Student: The target is the ATP synthase epsilon chain from Acidobacteriota.
Target sequence: MNALKLEILTPEKAVLNEEVMQVELQGEYGRLGILPEHTSLIAKLDFGILEYTKADKEIKKILCGKGVLEINNNHMMVLVDSAEDPENIDVNRAEEAKKRAEERLKSKDSKIDTYRAELALKRAIQRIQFSKRK
Starting binder: ETSDFKMKKAAYKFLAKNKELKKDPDDYYEVLFLPVNKDKAYLVLRYDNGDAIFVLARKKKGNKYSIKKVKKEDYEKELEKEIEKYYNQ

Co-folded model of the target and the binder:
Amino acid sequence: MNALKLEILTPEKAVLNEEVMQVELQGEYGRLGILPEHTSLIAKLDFGILEYTKADKEIKKILCGKGVLEINNNHMMVLVDSAEDPENIDVNRAEEAKKRAEERLKSKDSKIDTYRAELALKRAIQRIQFSKRK
Amino acid sequence: ETSDFKMKKAAYKFLAKNKELKKDPDDYYEVLFLPVNKDKAYLVLRYDNGDAIFVLARKKKGNKYSIKKVKKEDYEKELEKEIEKYYNQ
Repeated sequence: MNALKLEILTPEKAVLNEEVMQVELQGEYGRLGILPEHTSLIAKLDFGILEYTKADKEIKKILCGKGVLEINNNHMMVLVDSAEDPENIDVNRAEEAKKRAEERLKSKDSKIDTYRAELALKRAIQRIQFSKRK
Repeated sequence: ETSDFKMKKAAYKFLAKNKELKKDPDDYYEVLFLPVNKDKAYLVLRYDNGDAIFVLARKKKGNKYSIKKVKKEDYEKELEKEIEKYYNQ
């Protein structure tokens, strides 16, 4: 079975560029499972855990933010807005982000600012929740 | 769209290489993507504290891409045009 080339980018850095045997991740409408030789695909990604299985069967996890993937010619390219080690989530920063977003929601007087504050709050809560799922 | 994805990828690579354009690498941000047409798009990094970075991606000949940081005003003018087009369709 041929390996799948998995590449993950954030605006911060190139996160991963490896050959893997399997990827499972959070799509907009549910979990997506990707094996080598998958047909071409473009899909929106939601916040969640990306799991990939290495050639030695070790499973690795990355907590990914929203984004998009493209699969073409056995190459899976993942563009996400964030990527963290789920074992090393900075809970203090996530709690601070939550508090800031809550303050913005209390003082918001525009539709766009409220929308942004709600997105920031959702993201912070999700990070805190994932930090506790152990 | 394939063109949109390639412009987004090029913008991600540009930002990843140019750390000086960003504040603390651990700061949380939202990524917003505004495709204007097949050859032009904006990408915005919006931080939780209200700061933002605006990037213009343009497709060039030969599947090459020009990526540069732009001002908030440039993005907002384009956003207003896109909103008006949406409501006038």
All structures and outcomes here are computed rather than measured, so experiments might show something different. The first substitution is Lys8 to Met. Lys8 sits on the binder's helix 1, against the target's Leu79. Is predicted binding worse or better with it?

Tutor: Worse, by a plain margin, so the running best is still the starting design. Met8 lies against target Val68 as well as Leu79, but the neighbouring Lys9 loses its contact with Leu79. An oily side chain should suit those two target residues, so the local contacts don't explain the drop.

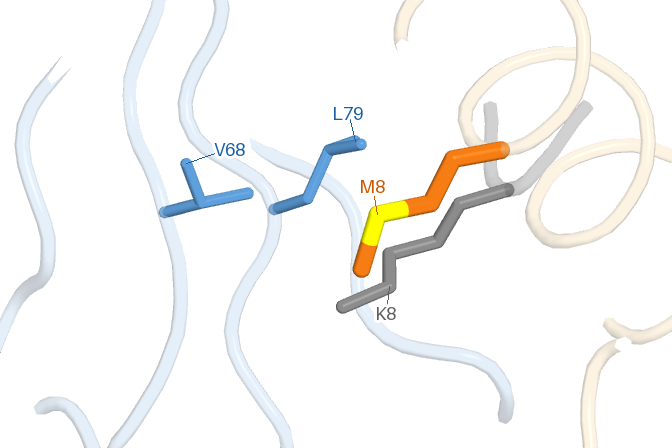
Lys8 to Met near the target's Val68 and Leu79, with the old side chain in gray, the new one in orange and the target's residues in blue. Dashes in these pictures mark polar contacts in a single prediction; a bond that most other predictions lack is treated as absent in the text.

Student: Next is Tyr29 to Glu, on the binder's strand 1. Tyr29 only grazes the target's Asp81 and Arg123. If the substitution were made, would predicted binding suffer?

Tutor: Yes, it would plainly suffer, and Tyr29 stays. Yet Glu29 forms salt bridges with the target's Arg104 and Arg116. Those new charge pairs evidently don't make up for what is lost, perhaps the tyrosine's aromatic bulk, though the contacts don't settle it.

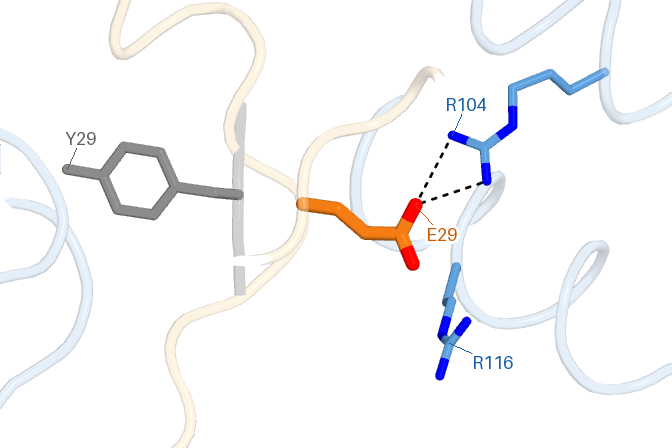
Tyr29 to Glu beside the target's Arg104 and Arg116, with the old binder laid onto the new pose.

Student: Now Ala16 to Lys, on helix 1. Ala16's backbone hydrogen-bonds with the backbone of the target's Pro11, and the residue rests against the target's Lys13. Does the Lys16 variant bind the target more tightly than the running best does, by prediction?

Tutor: No, far less tightly, so Ala16 is kept. The model can't place the variant on the target with any confidence, which leaves no new contacts to read. A likely reason is size: alanine is tiny, and a long lysine may not fit so close to the target.

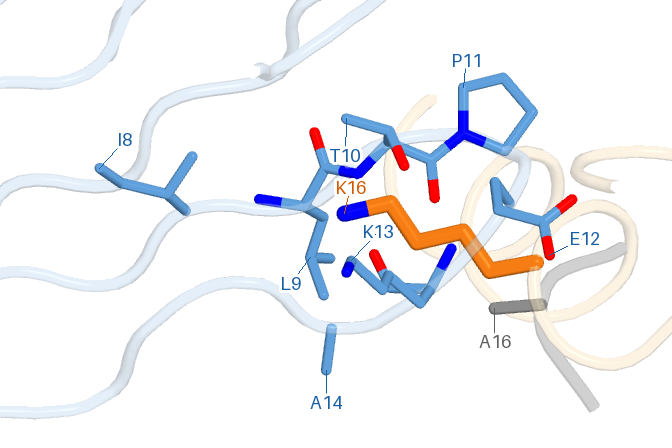
Ala16 to Lys, laid onto the earlier design's pose, around the target's Pro11 and Lys13.

Student: The same position, then, with Ala16 to His. The alanine still has its backbone bond to target Pro11 and its contact with target Lys13. Predicted gain, loss or no change?

Tutor: A large loss, and the alanine stays again. This variant also lacks a trustworthy docked position. Histidine is shorter than lysine but still much bulkier than alanine, so the size explanation fits both substitutions.

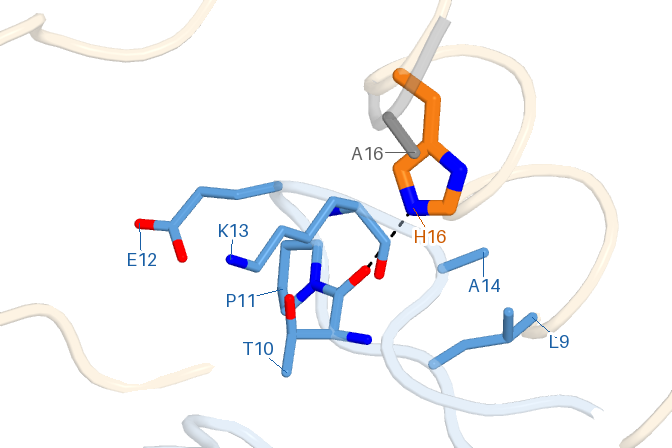
Ala16 to His around the target's Pro11 and Lys13.

Student: Tyr12 to Thr comes next. Tyr12, on helix 1, lies across the target's Leu9, Thr10, Pro11 and Leu79. Is predicted binding worse or better with threonine there?

Tutor: Far worse, and the running best is unchanged. The predicted complex loses its definition, so threonine's own contacts can't be judged. Threonine is small and has no ring, and it probably can't cover the four target residues that tyrosine reaches.

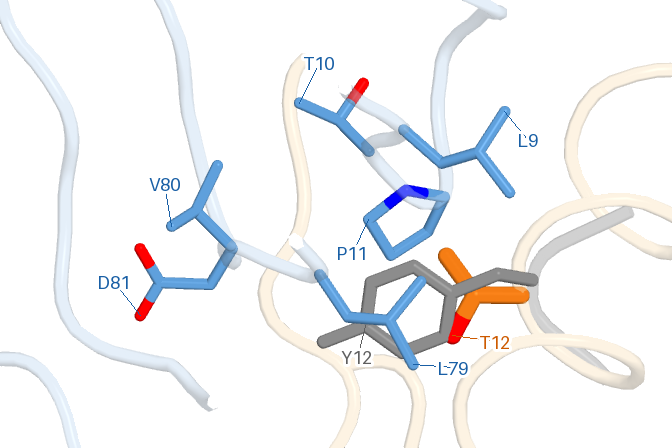
Tyr12 to Thr, laid onto the earlier design's pose, near the target's Leu9, Thr10, Pro11 and Leu79.

Student: Let's move to strand 2, with Leu45 to Val. Leu45 rests against the target's Pro11. If this substitution were made, would predicted binding suffer?

Tutor: No, it would actually improve, by a plain margin. Val45 is carried forward, and the design containing it becomes the running best. Val45 itself hardly meets Pro11. Instead, the binder's Leu21 now lies against target Pro11 and Glu12, and the binder's Asp26 touches target Arg93. Perhaps the slightly smaller side chain lets its neighbours settle closer, but that is only an inference.

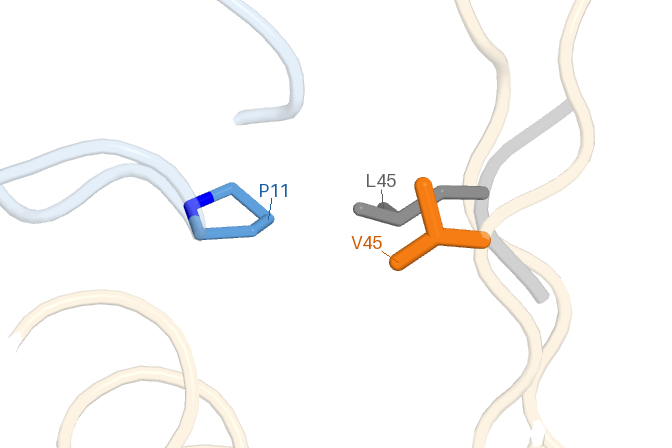
Leu45 to Val near the target's Pro11.

Student: On that new background, take Glu30 to Asn. Glu30, on strand 1, touches the target's Arg116 and forms a salt bridge with it. Does the Asn30 variant bind more tightly than the running best does, by prediction?

Tutor: No, far less tightly, so Glu30 remains. Asn30 makes only slight contact with the target's Asp81, Leu119 and Arg123. Asparagine is polar but uncharged, so the salt bridge to Arg116 is gone, which probably matters on a target surface rich in arginine.

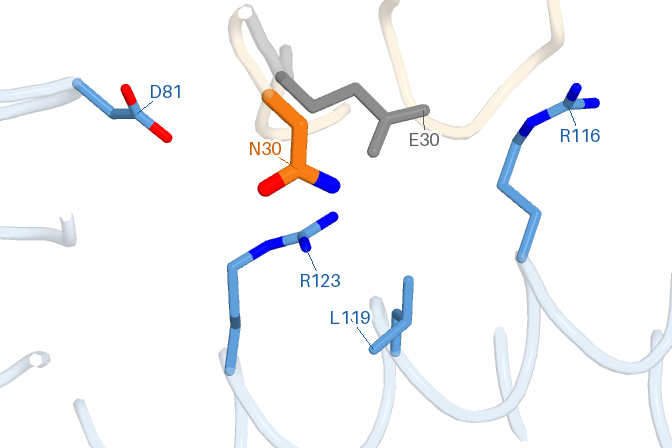
Glu30 to Asn near the target's Asp81, Arg116, Leu119 and Arg123.

Student: What about Lys22 to Leu? Lys22 is in a loop after helix 1 and has no lasting contact with the target in the running best. Predicted gain, loss or no change?

Tutor: A large loss, and Lys22 is retained. The model no longer finds a dependable way to dock the binder. With so little contact from the lysine beforehand, the interface doesn't explain why leucine costs so much.

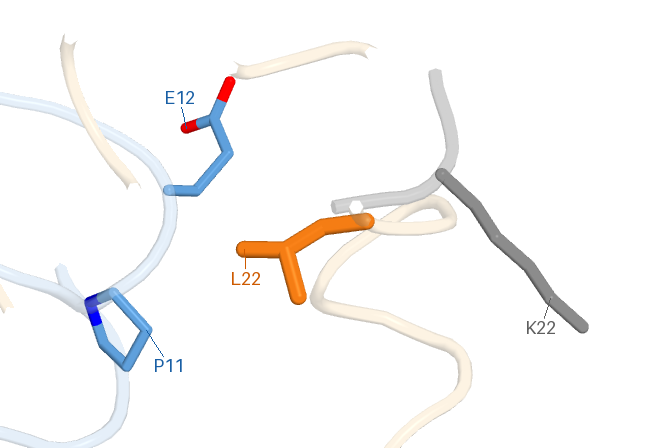
Lys22 to Leu near the target's Pro11 and Glu12.

Student: Back to helix 1 for Phe5 to Met. Phe5 lies on a patch made by the target's Val68, Leu69, Glu70, Met77 and Leu79. Is predicted binding worse or better with methionine?

Tutor: Far worse, so Phe5 stays. Met5 keeps most of the patch but loses Leu69, and the binder's Lys9 lets go of target Leu79. Lys9 does gain a salt bridge with target Glu7, and the binder's Tyr28 touches target Ala120, but neither rescues the prediction. Methionine is oily too, so the missing aromatic ring is a reasonable suspect.

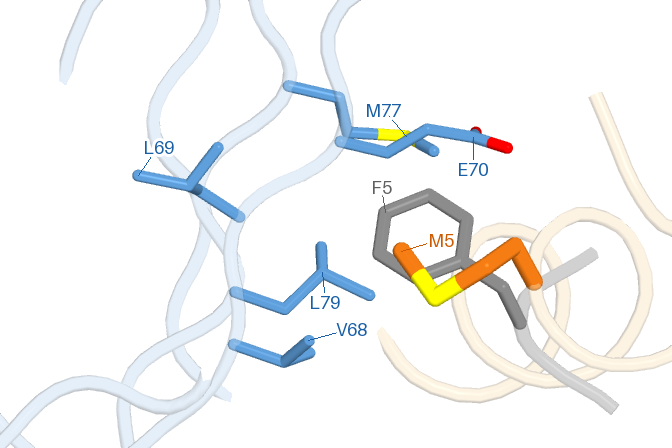
Phe5 to Met on the target's Val68, Leu69, Glu70, Met77 and Leu79.

Student: Here is a residue away from the interface: Lys69 to Ala, on the binder's strand 4. Lys69 has no steady contact with the target. If it were changed, would predicted binding suffer?

Tutor: Yes, and heavily, so the lysine stays. Ala69 doesn't touch the target either. Elsewhere, Phe5 loses target Leu69, and Leu21 loses target Pro11 and Glu12. The effect may therefore be indirect, but the contacts don't show how it would travel from position 69.

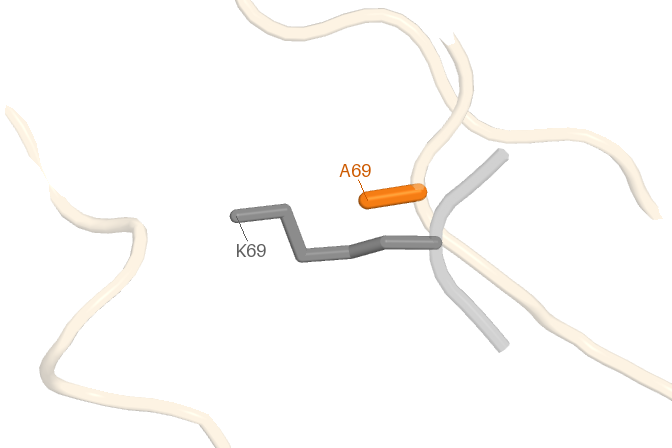
Lys69 to Ala on the binder's strand 4, where no target residue is close enough to be drawn.

Student: Position 12 again, this time Tyr12 to Val. The tyrosine still covers the target's Leu9, Thr10, Pro11 and Leu79. Does the Val12 variant bind more tightly than the running best does, by prediction?

Tutor: No, far less tightly, and Tyr12 is kept. As with threonine, the docked arrangement becomes too uncertain to interpret. Valine is oilier than threonine but about the same size, so greasiness alone doesn't seem to be enough; the large aromatic side chain is likely what counts.

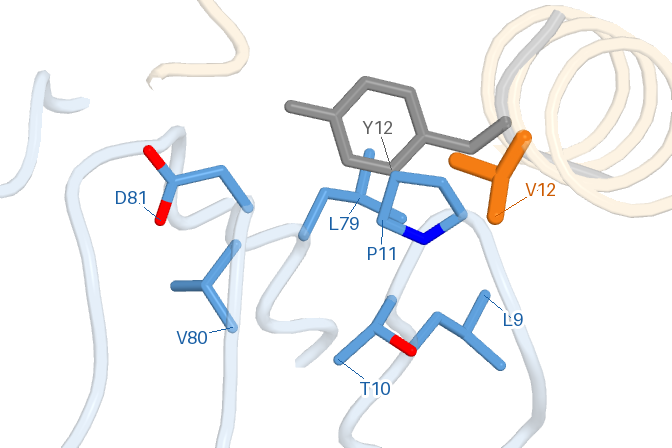
Tyr12 to Val near the target's Leu9, Thr10, Pro11 and Leu79.

Student: Consider Leu15 to Phe, also on helix 1. Leu15 sits against the target's Pro11. Predicted gain, loss or no change?

Tutor: A large loss, so Leu15 holds its place. The variant gives no reliable picture of the complex. Phenylalanine is as oily as leucine but bigger, so crowding near Pro11 is the likelier problem.

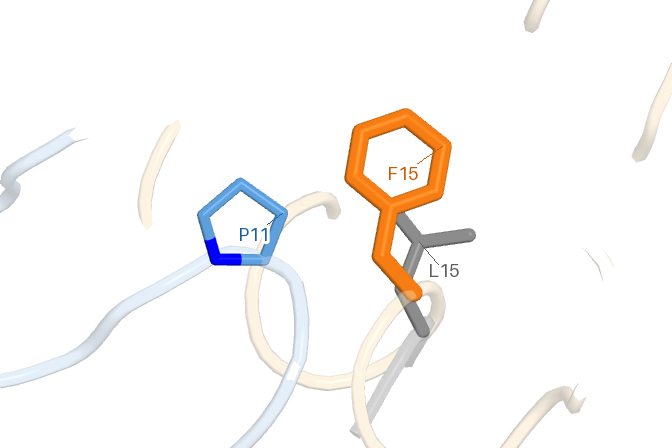
Leu15 to Phe near the target's Pro11.

Student: Now Asp48 to His, in a binder loop. Asp48 forms salt bridges with the target's Arg104 and Arg123. Is predicted binding worse or better with histidine?

Tutor: Far worse, and Asp48 is retained. The model loses its grip on how the two proteins fit together. Histidine has no negative charge to offer the two arginines, so losing those salt bridges is a plausible cause.

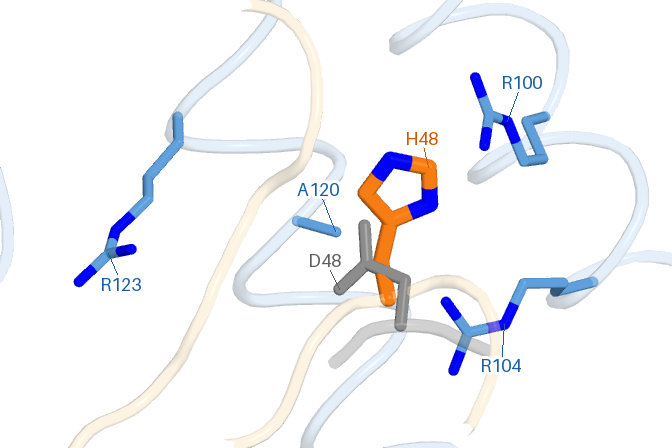
Asp48 to His near the target's Arg104 and Arg123.

Student: Position 15 once more, with Leu15 to Tyr. The leucine's partner is still the target's Pro11. If tyrosine went in, would predicted binding suffer?

Tutor: Yes, severely, and the leucine stays. Again the binder has no well-defined seat on the target. Tyrosine, like phenylalanine, is larger than leucine, so both results fit a site with limited room.

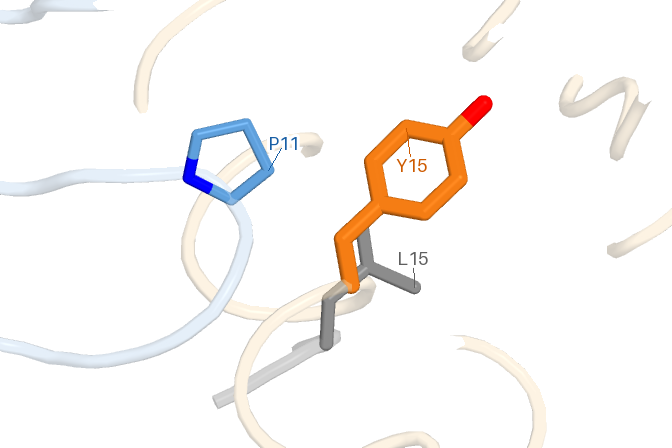
Leu15 to Tyr near the target's Pro11.

Student: And Glu30 to Arg? Glu30 still pairs with the target's Arg116 through contact and a salt bridge. Does the Arg30 variant bind more tightly than the running best does, by prediction?

Tutor: No, far less tightly, so Glu30 remains. No convincing complex is predicted. Arginine reverses the charge and would face the target's Arg116 with a like charge, which probably repels. Asparagine merely removed the charge, and that was heavily penalised too.

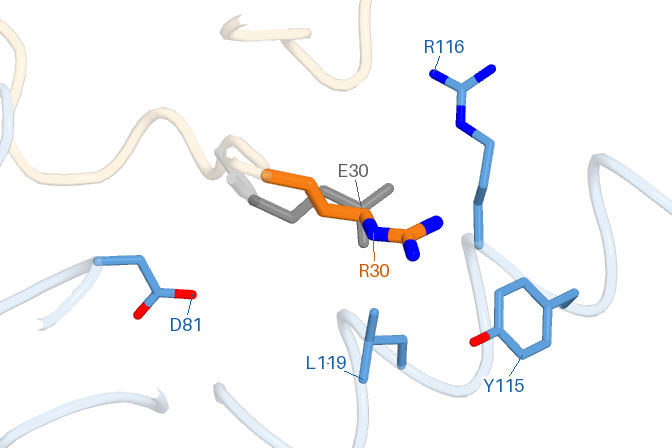
Glu30 to Arg near the target's Asp81, Tyr115, Arg116 and Leu119.

Student: Let's retry Lys8 to Met, now that Val45 is in place. In this running best, Lys8 touches the target's Val68 and Leu79. Predicted gain, loss or no change?

Tutor: A gain this time, and a plain one. Met8 is carried forward alongside Val45, giving a new running best. Met8 touches the same two target residues, where an oily side chain is a natural match. Tyr12 also reaches target Val80, and the backbones of the binder's Pro25 and Asp27 hydrogen-bond to target Arg93. In exchange, Asp26 loses its contact and salt bridge with Arg93, and Tyr28 its hydrogen bond to target Arg127. Why the same substitution fails beside Leu45 but helps beside Val45 isn't clear from the contacts.

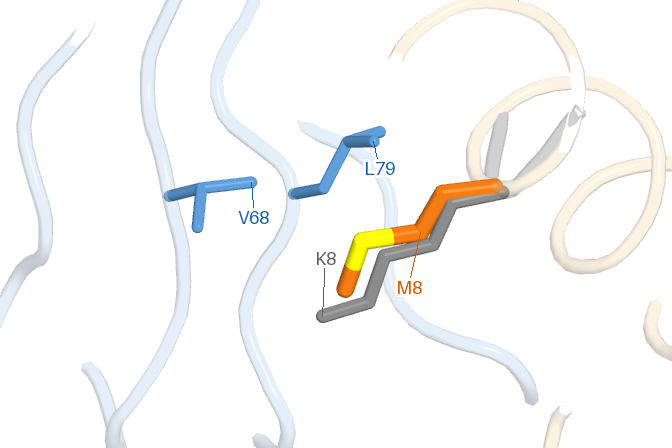
Lys8 to Met, in the design with Val45, near the target's Val68 and Leu79.

Student: With both changes in place, try Phe5 to Arg. Phe5 still covers the target's Val68, Leu69, Glu70, Met77 and Leu79. Is predicted binding worse or better with arginine?

Tutor: Far worse, so Phe5 stays. Arg5 still touches Val68, Glu70 and Met77 but misses Leu69 and Leu79, and Tyr12 loses target Val80. New salt bridges, from Lys9 to target Glu7 and from Asp26 to target Arg93, don't compensate. A charged side chain is a poor match for a mostly oily patch, and like methionine it lacks phenylalanine's ring.

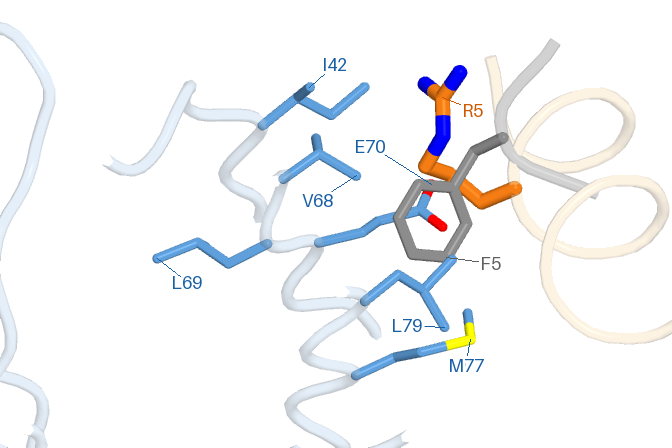
Phe5 to Arg near the target's Val68, Leu69, Glu70, Met77 and Leu79.

Student: Asp48 to Glu keeps the negative charge. In the running best, Asp48 hydrogen-bonds through its backbone to the target's Arg116, touches Ala120 and forms a salt bridge with Arg123. If glutamate replaced it, would predicted binding suffer?

Tutor: Yes, by a large margin, and Asp48 is kept. Glu48 pairs with target Arg104 instead, and all three of aspartate's contacts disappear. The binder's loop from Pro25 to Asp27 also loses backbone hydrogen bonds to target Arg93 and Arg100. The extra length of glutamate may be what shifts the pairing, so charge alone doesn't appear to be enough.

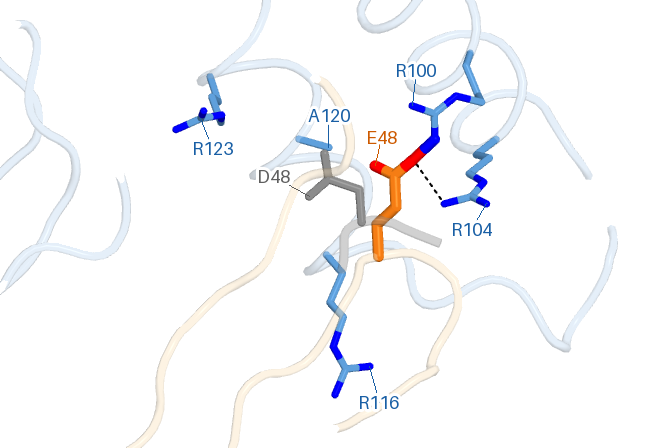
Asp48 to Glu near the target's Arg104, Arg116, Ala120 and Arg123.

Student: Next, Tyr28 to Val, in the loop before strand 1. Tyr28 touches the target's Arg93, Ala94, Ala97 and Arg127, and its side chain hydrogen-bonds to the backbone of Ala94. Does the Val28 variant bind more tightly than the running best does, by prediction?

Tutor: No, far less tightly, so Tyr28 stays. Val28 ends up against the target's Glu12 and Asp81, with a backbone hydrogen bond to Arg123. Lys22 picks up contacts with target Pro11 and Glu12, while Leu21 loses both. Valine is smaller and has no hydroxyl, so it can't replace tyrosine's broad contact or its side-chain hydrogen bond.

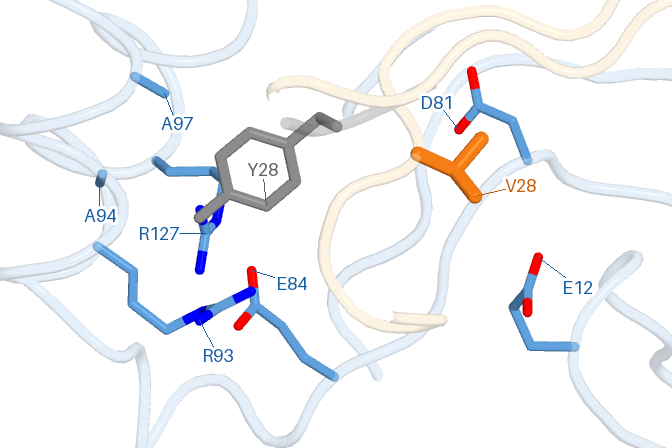
Tyr28 to Val near the target's Glu12, Asp81, Arg93, Ala94, Ala97 and Arg127.

Student: Which design stands as the overall best?

Tutor: The one carrying Leu45 to Val and Lys8 to Met, predicted to bind far better than the starting design.
Final binder: ETSDFKMMKAAYKFLAKNKELKKDPDDYYEVLFLPVNKDKAYLVVRYDNGDAIFVLARKKKGNKYSIKKVKKEDYEKELEKEIEKYYNQ

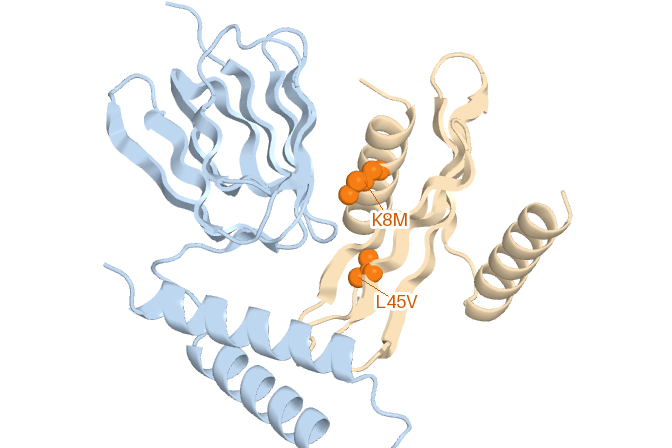
The whole final complex, with the target in pale blue, the binder in pale orange and the side chains that differ from the start as orange spheres.

Student: So what does this target want from a binder?

Tutor: The predictions favor an oily, aromatic face on helix 1. Position 5 wants phenylalanine over the target's Val68 to Leu79 patch, since both methionine and arginine do badly. Position 12 wants tyrosine's large ring rather than a small side chain. Near the target's Pro11, size is the concern: keep leucine at 15, where bigger aromatic residues fail, and alanine at 16, where lysine and histidine fail.

Facing the target's arginine-rich helices, they favor negative charge in the right places. Glutamate suits position 30, where neutral or positive replacements lose out. Position 48 wants aspartate specifically, because even glutamate is costly. Charge isn't a cure-all, though: glutamate at 29 gains salt bridges and still ranks worse than tyrosine. At 28, tyrosine is preferred to valine, the only alternative tried.

Valine at 45 helps on its own. Methionine at 8 helps only once that valine is present, so its benefit depends on context. Lysines 22 and 69 are best left alone, even though their contacts don't say why. Above all, avoid shrinking the aromatic residues, crowding the helix beside Pro11, or putting positive charge opposite the target's arginines.